# Minibinder variants against the BclA C-terminal domain-containing protein

The target was a BclA C-terminal domain-containing protein from Bacillaceae.

Target sequence: MSSSKKRKHDSCCTQPCSCSSSYPKSPPESCPAYGNFFNNTSLVTVLTGTAFPFNMQGPIAGGVSLLNPTTIFIENGGDYRVNFVITDNTVVFGPNPSAFPHLPTVALFLNNVQVLLEQANFGLEITQAEGRGCKPIVGDTILSIPDNSILELRNITTQGPITTIITCDSVGNNVQLSLFKLS

Starting binder: GEIIIKFEKEFKDKLKELVKTFGIDDFVEVEDDSVIIEYDEDISEEDYDSAKQLAKALRNDIKRWKQ

The predicted pose of the binder on its target:
Amino acid sequence: MSSSKKRKHDSCCTQPCSCSSSYPKSPPESCPAYGNFFNNTSLVTVLTGTAFPFNMQGPIAGGVSLLNPTTIFIENGGDYRVNFVITDNTVVFGPNPSAFPHLPTVALFLNNVQVLLEQANFGLEITQAEGRGCKPIVGDTILSIPDNSILELRNITTQGPITTIITCDSVGNNVQLSLFKLS
Amino acid sequence: GEIIIKFEKEFKDKLKELVKTFGIDDFVEVEDDSVIIEYDEDISEEDYDSAKQLAKALRNDIKRWKQ
Repeated sequence: MSSSKKRKHDSCCTQPCSCSSSYPKSPPESCPAYGNFFNNTSLVTVLTGTAFPFNMQGPIAGGVSLLNPTTIFIENGGDYRVNFVITDNTVVFGPNPSAFPHLPTVALFLNNVQVLLEQANFGLEITQAEGRGCKPIVGDTILSIPDNSILELRNITTQGPITTIITCDSVGNNVQLSLFKLS
Repeated sequence: GEIIIKFEKEFKDKLKELVKTFGIDDFVEVEDDSVIIEYDEDISEEDYDSAKQLAKALRNDIKRWKQ
């Protein structure tokens, strides 16, 4: 057991944690890592195949940062809880029946690879009768993230007549993503 | 009626592609330096609000392209 390295408070993220196998036991110590990124502008156009941009960041720690407007950098690997909300605007379609059904779909991309569909693909079906509003697409998942990774949220819409997402015309956050390290 | 959005000529091709991407090219004309959103004079308040939001979205795109 490498216990001497675990007692350096200022550098806990630089040493491996090790535990004996006795039960019940406190979880191993881990360094906090988290980030909160958002876009507080309205009416952001996101073409299919492209990523949602962030223009602001909230609290961050543990090697999580915004590398550029669409790309989150994660220095310290581990299992992360990832949550996001984007707003989908159908007001801009007006009464146009040719715009429906609207089938917006988003996915998380880890190191430029789409995270597999069961964990991280999120979407809506919006009919003409339901259209002309602001609808959230919400995602919540757990990802195993390697050291020195990049993460993006992308529009992957391929179904329906409209593949572009326009965020809502609101003063609030129209794109938001938070992540924090579980282990 | 109509809503007119002015833009720099260099953005014409991008706006033509964007209008096609939305599937709205029957209601929107892209000229050399303006986008024209057309609507009937008896347009409902709700539909007019939709046209205004589309205009605002296009203005935002143009502004962002300038940056």

All structures and binding outcomes here were computed predictions, not laboratory measurements.

## The face of binder helix 2

The S50D+D61N variant, set against the starting sequence, was predicted to bind far more weakly. Binder Ser50 had hydrogen-bonded to the target's Val91 backbone and Arg132, and binder Asp61 to target Thr45. The model could not place the variant reliably, leaving the responsible mutation unclear.

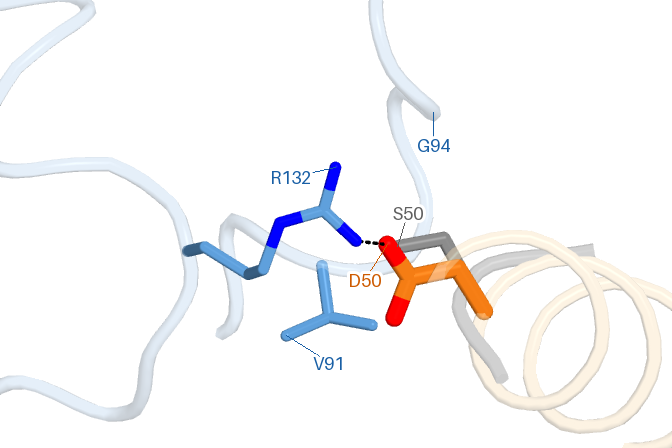
S50D near target Val91, Gly94 and Arg132, with the old side chain gray, the new one orange and target residues blue. The close-ups each come from a single predicted structure, whose polar contacts are dashed; some don't hold up in repeat predictions, and the text doesn't count them.

Predicted binding after A57I+R64W was greatly reduced. Binder Ala57 had rested against target Leu43, while Arg64 hydrogen-bonded to target Thr41 and the backbone of Ser42 and Leu43. No dependable complex emerged, but tryptophan could hardly have reproduced that network, and isoleucine may have added crowding.

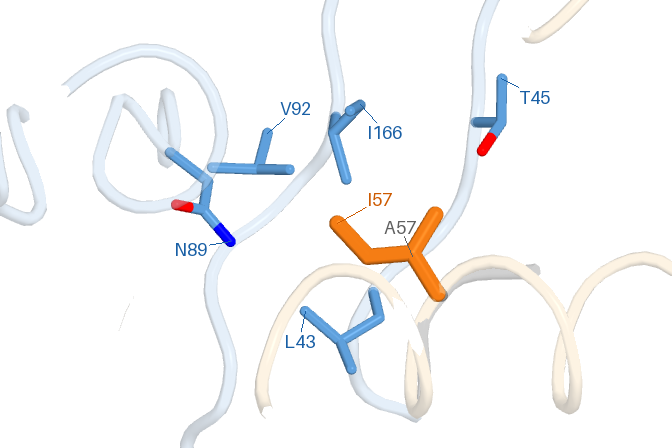
A57I near target Leu43, Val92 and Ile166.

Per the model, E46Q+D61A moved binding downward. Binder Gln46 still touched target Arg132 but lacked glutamate's salt bridge and backbone hydrogen bond, and Ala61 gave up the bond to target Thr45. Either loss could have mattered.

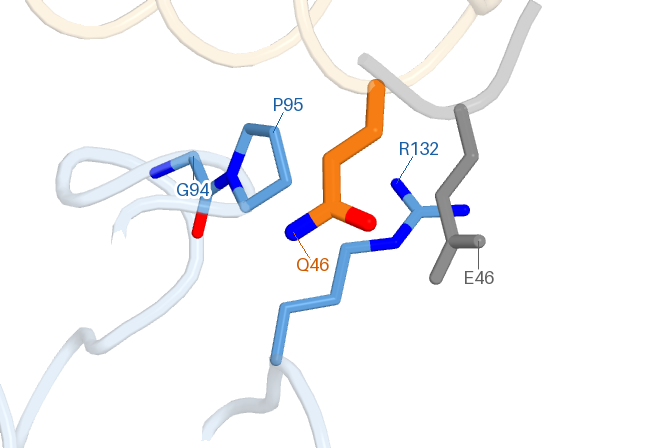
E46Q near target Gly94, Pro95 and Arg132.

## Helix 1 and the polar contacts of helix 2

For F22L+F27Y, the prediction was improved binding. In helix 1, binder Leu22 packed against target Thr164 and Ile166, as phenylalanine had. In the following loop, Tyr27 grazed target Phe93 and Asn96, where Phe27 had made no lasting contact. Binder Glu46 lost its backbone hydrogen bond, so the contacts did not clearly explain the gain. Both mutations entered the parent sequence.

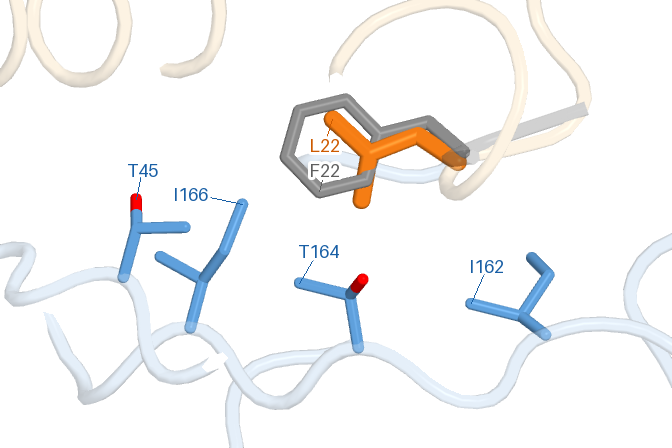
F22L near target Ile162, Thr164 and Ile166.

The L22Q+Q53R variant was a far weaker predicted binder than the parent sequence. Its position on the target was uncertain. Glutamine made the binder's hydrophobic contact with target Thr164 and Ile166 polar, while arginine replaced binder Gln53, which had hydrogen-bonded to target Asn89. Both could have contributed.

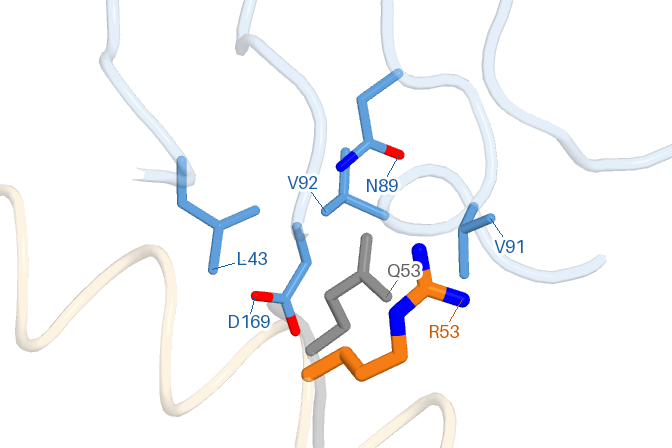
Q53R near target Asn89, Val91 and Asp169, with the variant laid onto the earlier design's pose.

Modelled binding after K56R was essentially unchanged, and the parent sequence stayed. Like lysine, binder Arg56 lay against target Leu43 and formed a salt bridge with target Asp169, consistent with a conservative swap.

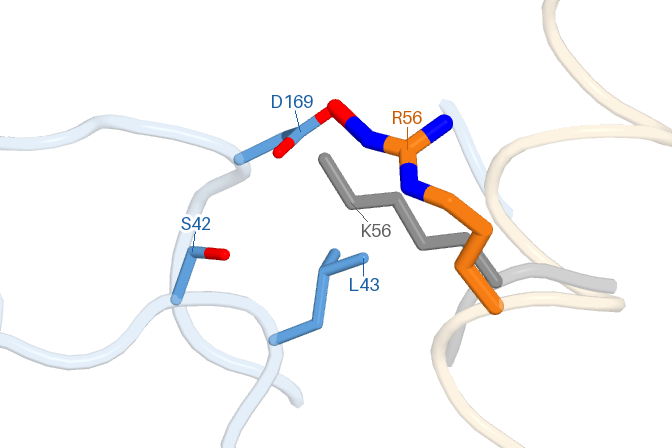
K56R near target Ser42, Leu43 and Asp169.

In the model, E46S+D47S sent binding sharply downward. Both binder carboxylates had formed salt bridges with target Arg132, and Asp47 had also touched target Pro95. Neither short, neutral serine kept a stable contact, suggesting that this end of helix 2 had lost an anchor.

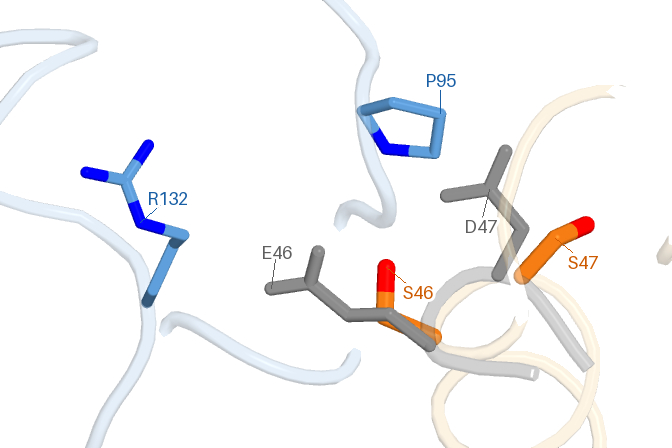
E46S+D47S near target Pro95 and Arg132.

The computed verdict on S50T+N60H was much weaker binding. Binder Thr50 kept serine's hydrogen bond to the target Val91 backbone but lost the one to Arg132, and packed against target Val92 and Gly94. Binder His60 preserved asparagine's bond to the target Ser42 backbone and added contact with Leu43. Threonine's extra methyl may have fitted poorly, though neither mutation was tested alone.

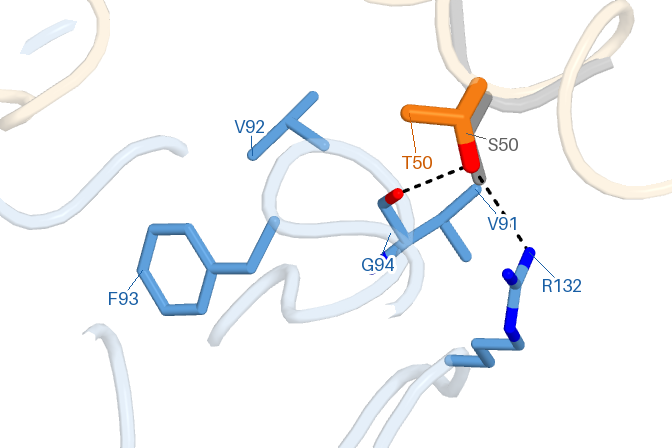
S50T near target Val91, Val92, Gly94 and Arg132.

## The surfaces around target Thr164, Asp169 and Arg132

The T21L variant, compared with the parent sequence, was predicted to bind more strongly. Binder Thr21 in helix 1 had hydrogen-bonded to target Thr164, whereas leucine only brushed target Leu47, Ile162 and Thr164. A nonpolar side chain perhaps suited this largely hydrophobic patch better, although the contacts were light. Leu21 was carried forward.

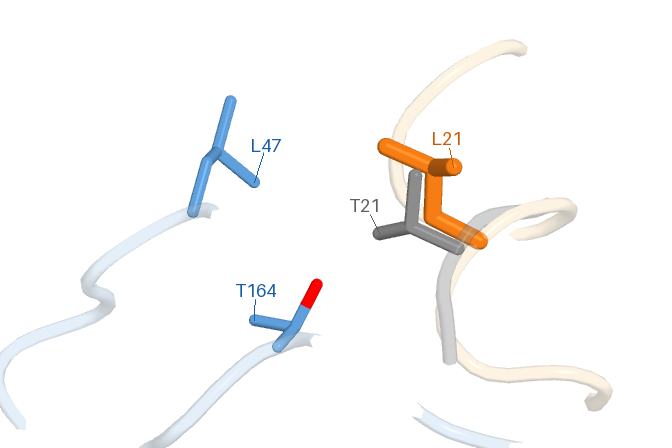
T21L near target Leu47 and Thr164.

Expected binding after D33E+K56E stayed about level, and neither mutation was kept. Binder loop position 33 made no persistent target contact with either residue. Binder Glu56 still touched target Leu43 but lost the salt bridge to Asp169, which therefore appeared dispensable.

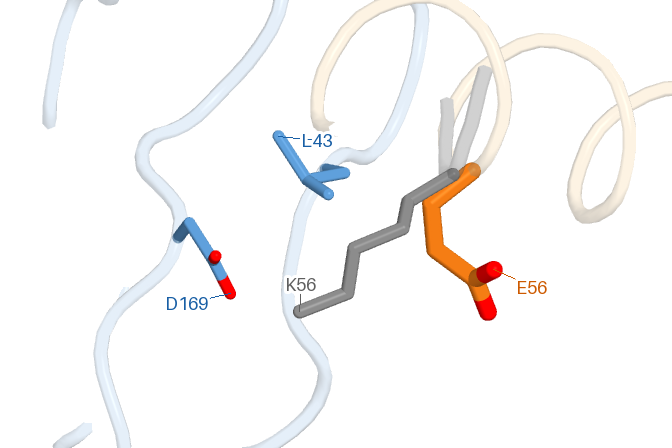
K56E near target Leu43 and Asp169.

According to the model, D47I lowered binding steeply. Binder Ile47 lost aspartate's salt bridge with target Arg132 and only skimmed Pro95. This single mutation suggested that the position needed a polar partner for the arginine.

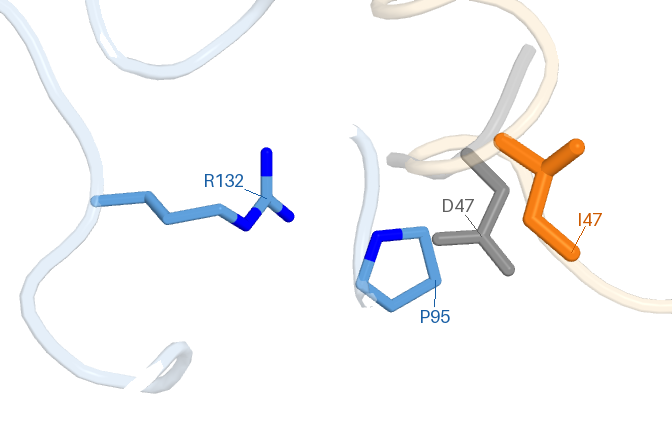
D47I near target Pro95 and Arg132.

For K56R+A57V, the model called binding weakened. Binder Arg56 kept the salt bridge to target Asp169, and Val57 touched target Ile166 as well as Leu43. Because K56R alone had been neutral on an earlier parent sequence, the branched valine was the likelier cause.

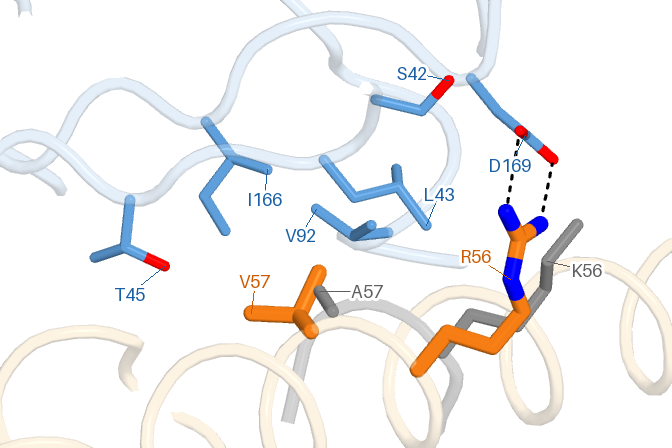
K56R+A57V near target Leu43, Ile166 and Asp169.

## Target Val91 to Asn96 and the neighbouring contacts

The I24F+A51F variant was a stronger predicted binder than the parent sequence. Neither original binder residue had held a target contact. Phe24, in the loop after helix 1, now packed against target Val92, Phe93, Pro95 and Asn96, and Phe51 in helix 2 met Pro95. Binder Leu22 also reached target Phe93, and Tyr27 settled against Asn96. The two rings plausibly covered exposed hydrophobic surface, though their separate effects were unknown. Both joined the parent sequence.

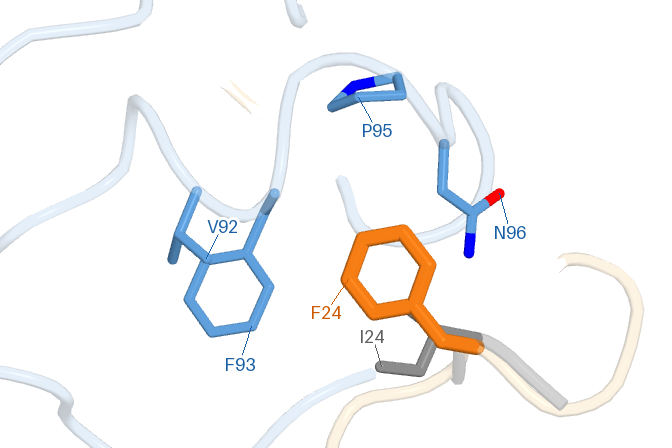
I24F near target Val92, Phe93, Pro95 and Asn96.

Predicted binding after Q53R alone was reduced. Binder Arg53 gained a salt bridge with target Asp169 and packing against Leu43 and Val92, but lost glutamine's hydrogen bond to target Asn89. That bond, or the smaller neutral side chain, seemed to matter more than the added contacts.

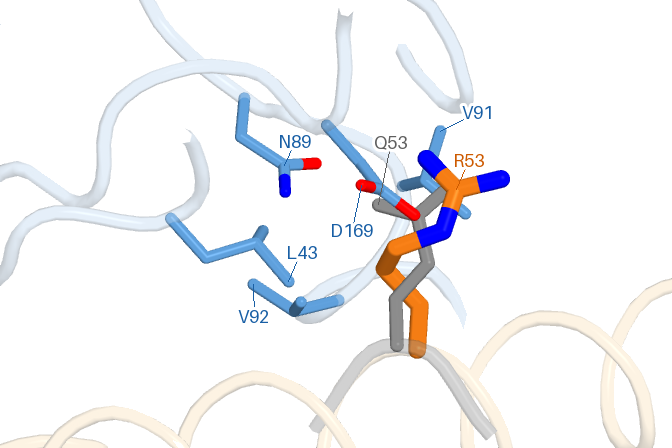
Q53R near target Leu43, Asn89, Val91 and Asp169.

Per the model, binding declined with L22I+D47T. Binder Ile22 retained target Thr164 but lost Phe93 and Ile166, while Thr47 kept target Pro95 without the salt bridge to Arg132. Either change could account for the drop.

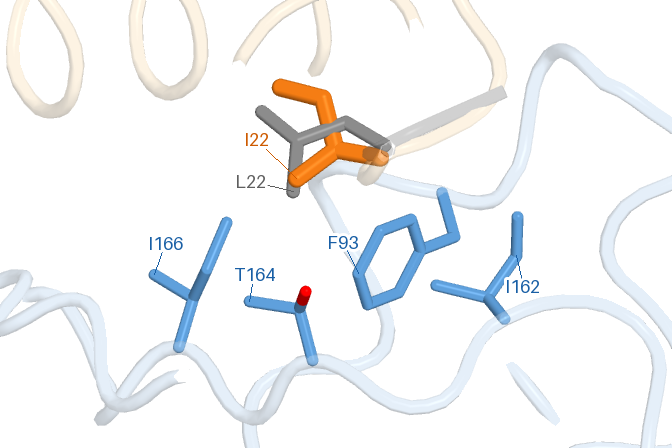
L22I near target Phe93, Thr164 and Ile166.

The prediction for F24M+D47N was roughly unchanged binding, so the parent sequence remained. Binder Met24 held target Phe93 and Pro95 but lost Val92 and Asn96. Binder Asn47 replaced the salt bridge to target Arg132 with a hydrogen bond. Serine, isoleucine and threonine had made neither, suggesting that a polar link mattered more than charge itself.

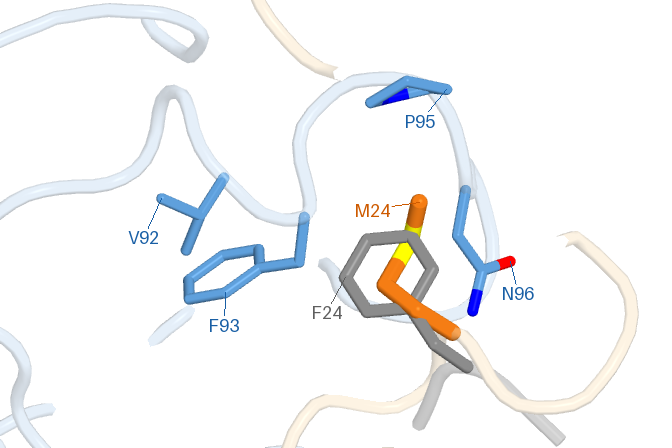
F24M near target Val92, Phe93, Pro95 and Asn96.

## Beside target Leu43 and Ile166

The K56I+A57M variant, set against the parent sequence, was predicted to bind much more weakly. Binder Ile56 lost the salt bridge to target Asp169, a loss tolerated earlier. Met57 touched target Leu43 and Ile166, as alanine did in this parent sequence, but binder Arg64 lost its bonds to the target's Ser42 and Leu43 backbone. Methionine's bulk may have displaced the helix.

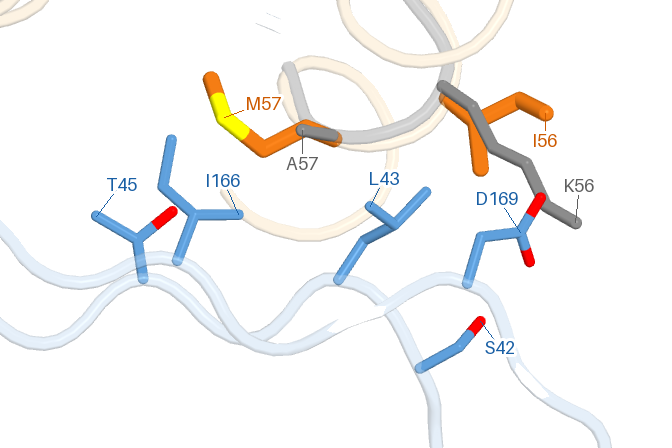
K56I+A57M near target Ser42, Leu43, Ile166 and Asp169.

Modelled binding after A57F was greatly reduced. Binder Phe57 touched the same target Leu43 and Ile166, while binder Arg64 lost its hydrogen bond to target Thr41 and binder Phe24 lost target Asn96. Every variant that enlarged position 57 had fared worse, suggesting little room there.

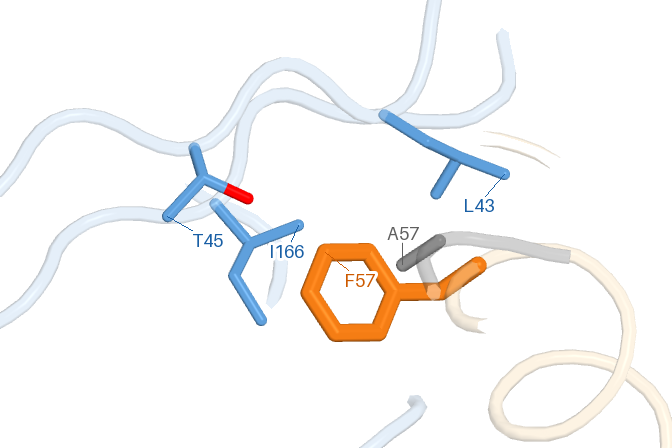
A57F near target Leu43, Thr45 and Ile166.

## What the predictions favored

The best design carried T21L+F22L+I24F+F27Y+A51F. It was predicted to bind far better than the starting sequence, with a confidently modelled interface.

Final binder: GEIIIKFEKEFKDKLKELVKLLGFDDYVEVEDDSVIIEYDEDISEEDYDSFKQLAKALRNDIKRWKQ

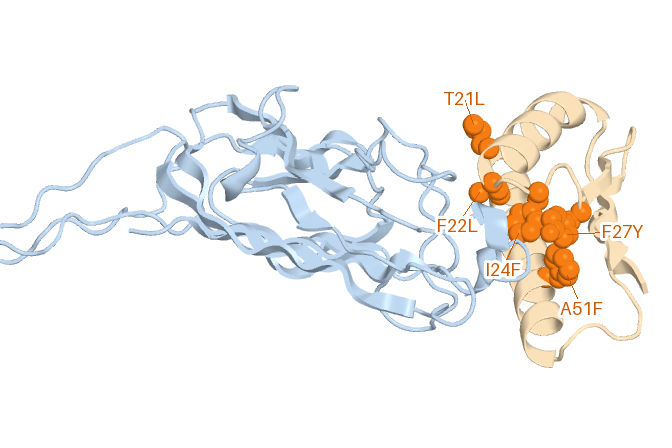
The final complex, with the target pale blue, the binder pale orange and side chains that differ from the start as orange spheres.

The predictions favored hydrophobic coverage of two target patches. Binder Leu21 and Leu22 suited the surface around target Thr164 and Ile166. Binder Phe24, Tyr27 and Phe51 covered target Val92 to Asn96, with Tyr27 also hydrogen-bonding to the Pro95 backbone. Methionine at 24 was tolerated alongside D47N.

Along helix 2, they favored keeping the polar contacts. Binder Glu46, Asp47 and Ser50 engaged target Arg132, with asparagine an apparent alternative at 47, and binder Gln53 bonded to target Asn89. Binder Asn60, Asp61 and Arg64 held target Thr41 to Thr45. Of these, only positions 47 and 53 were mutated alone, so the evidence for the others was less direct. Binder position 56 tolerated either charge.

The model disfavored anything tried that was larger than alanine at binder position 57, arginine at 53, and side chains at 47 that failed to bond with target Arg132.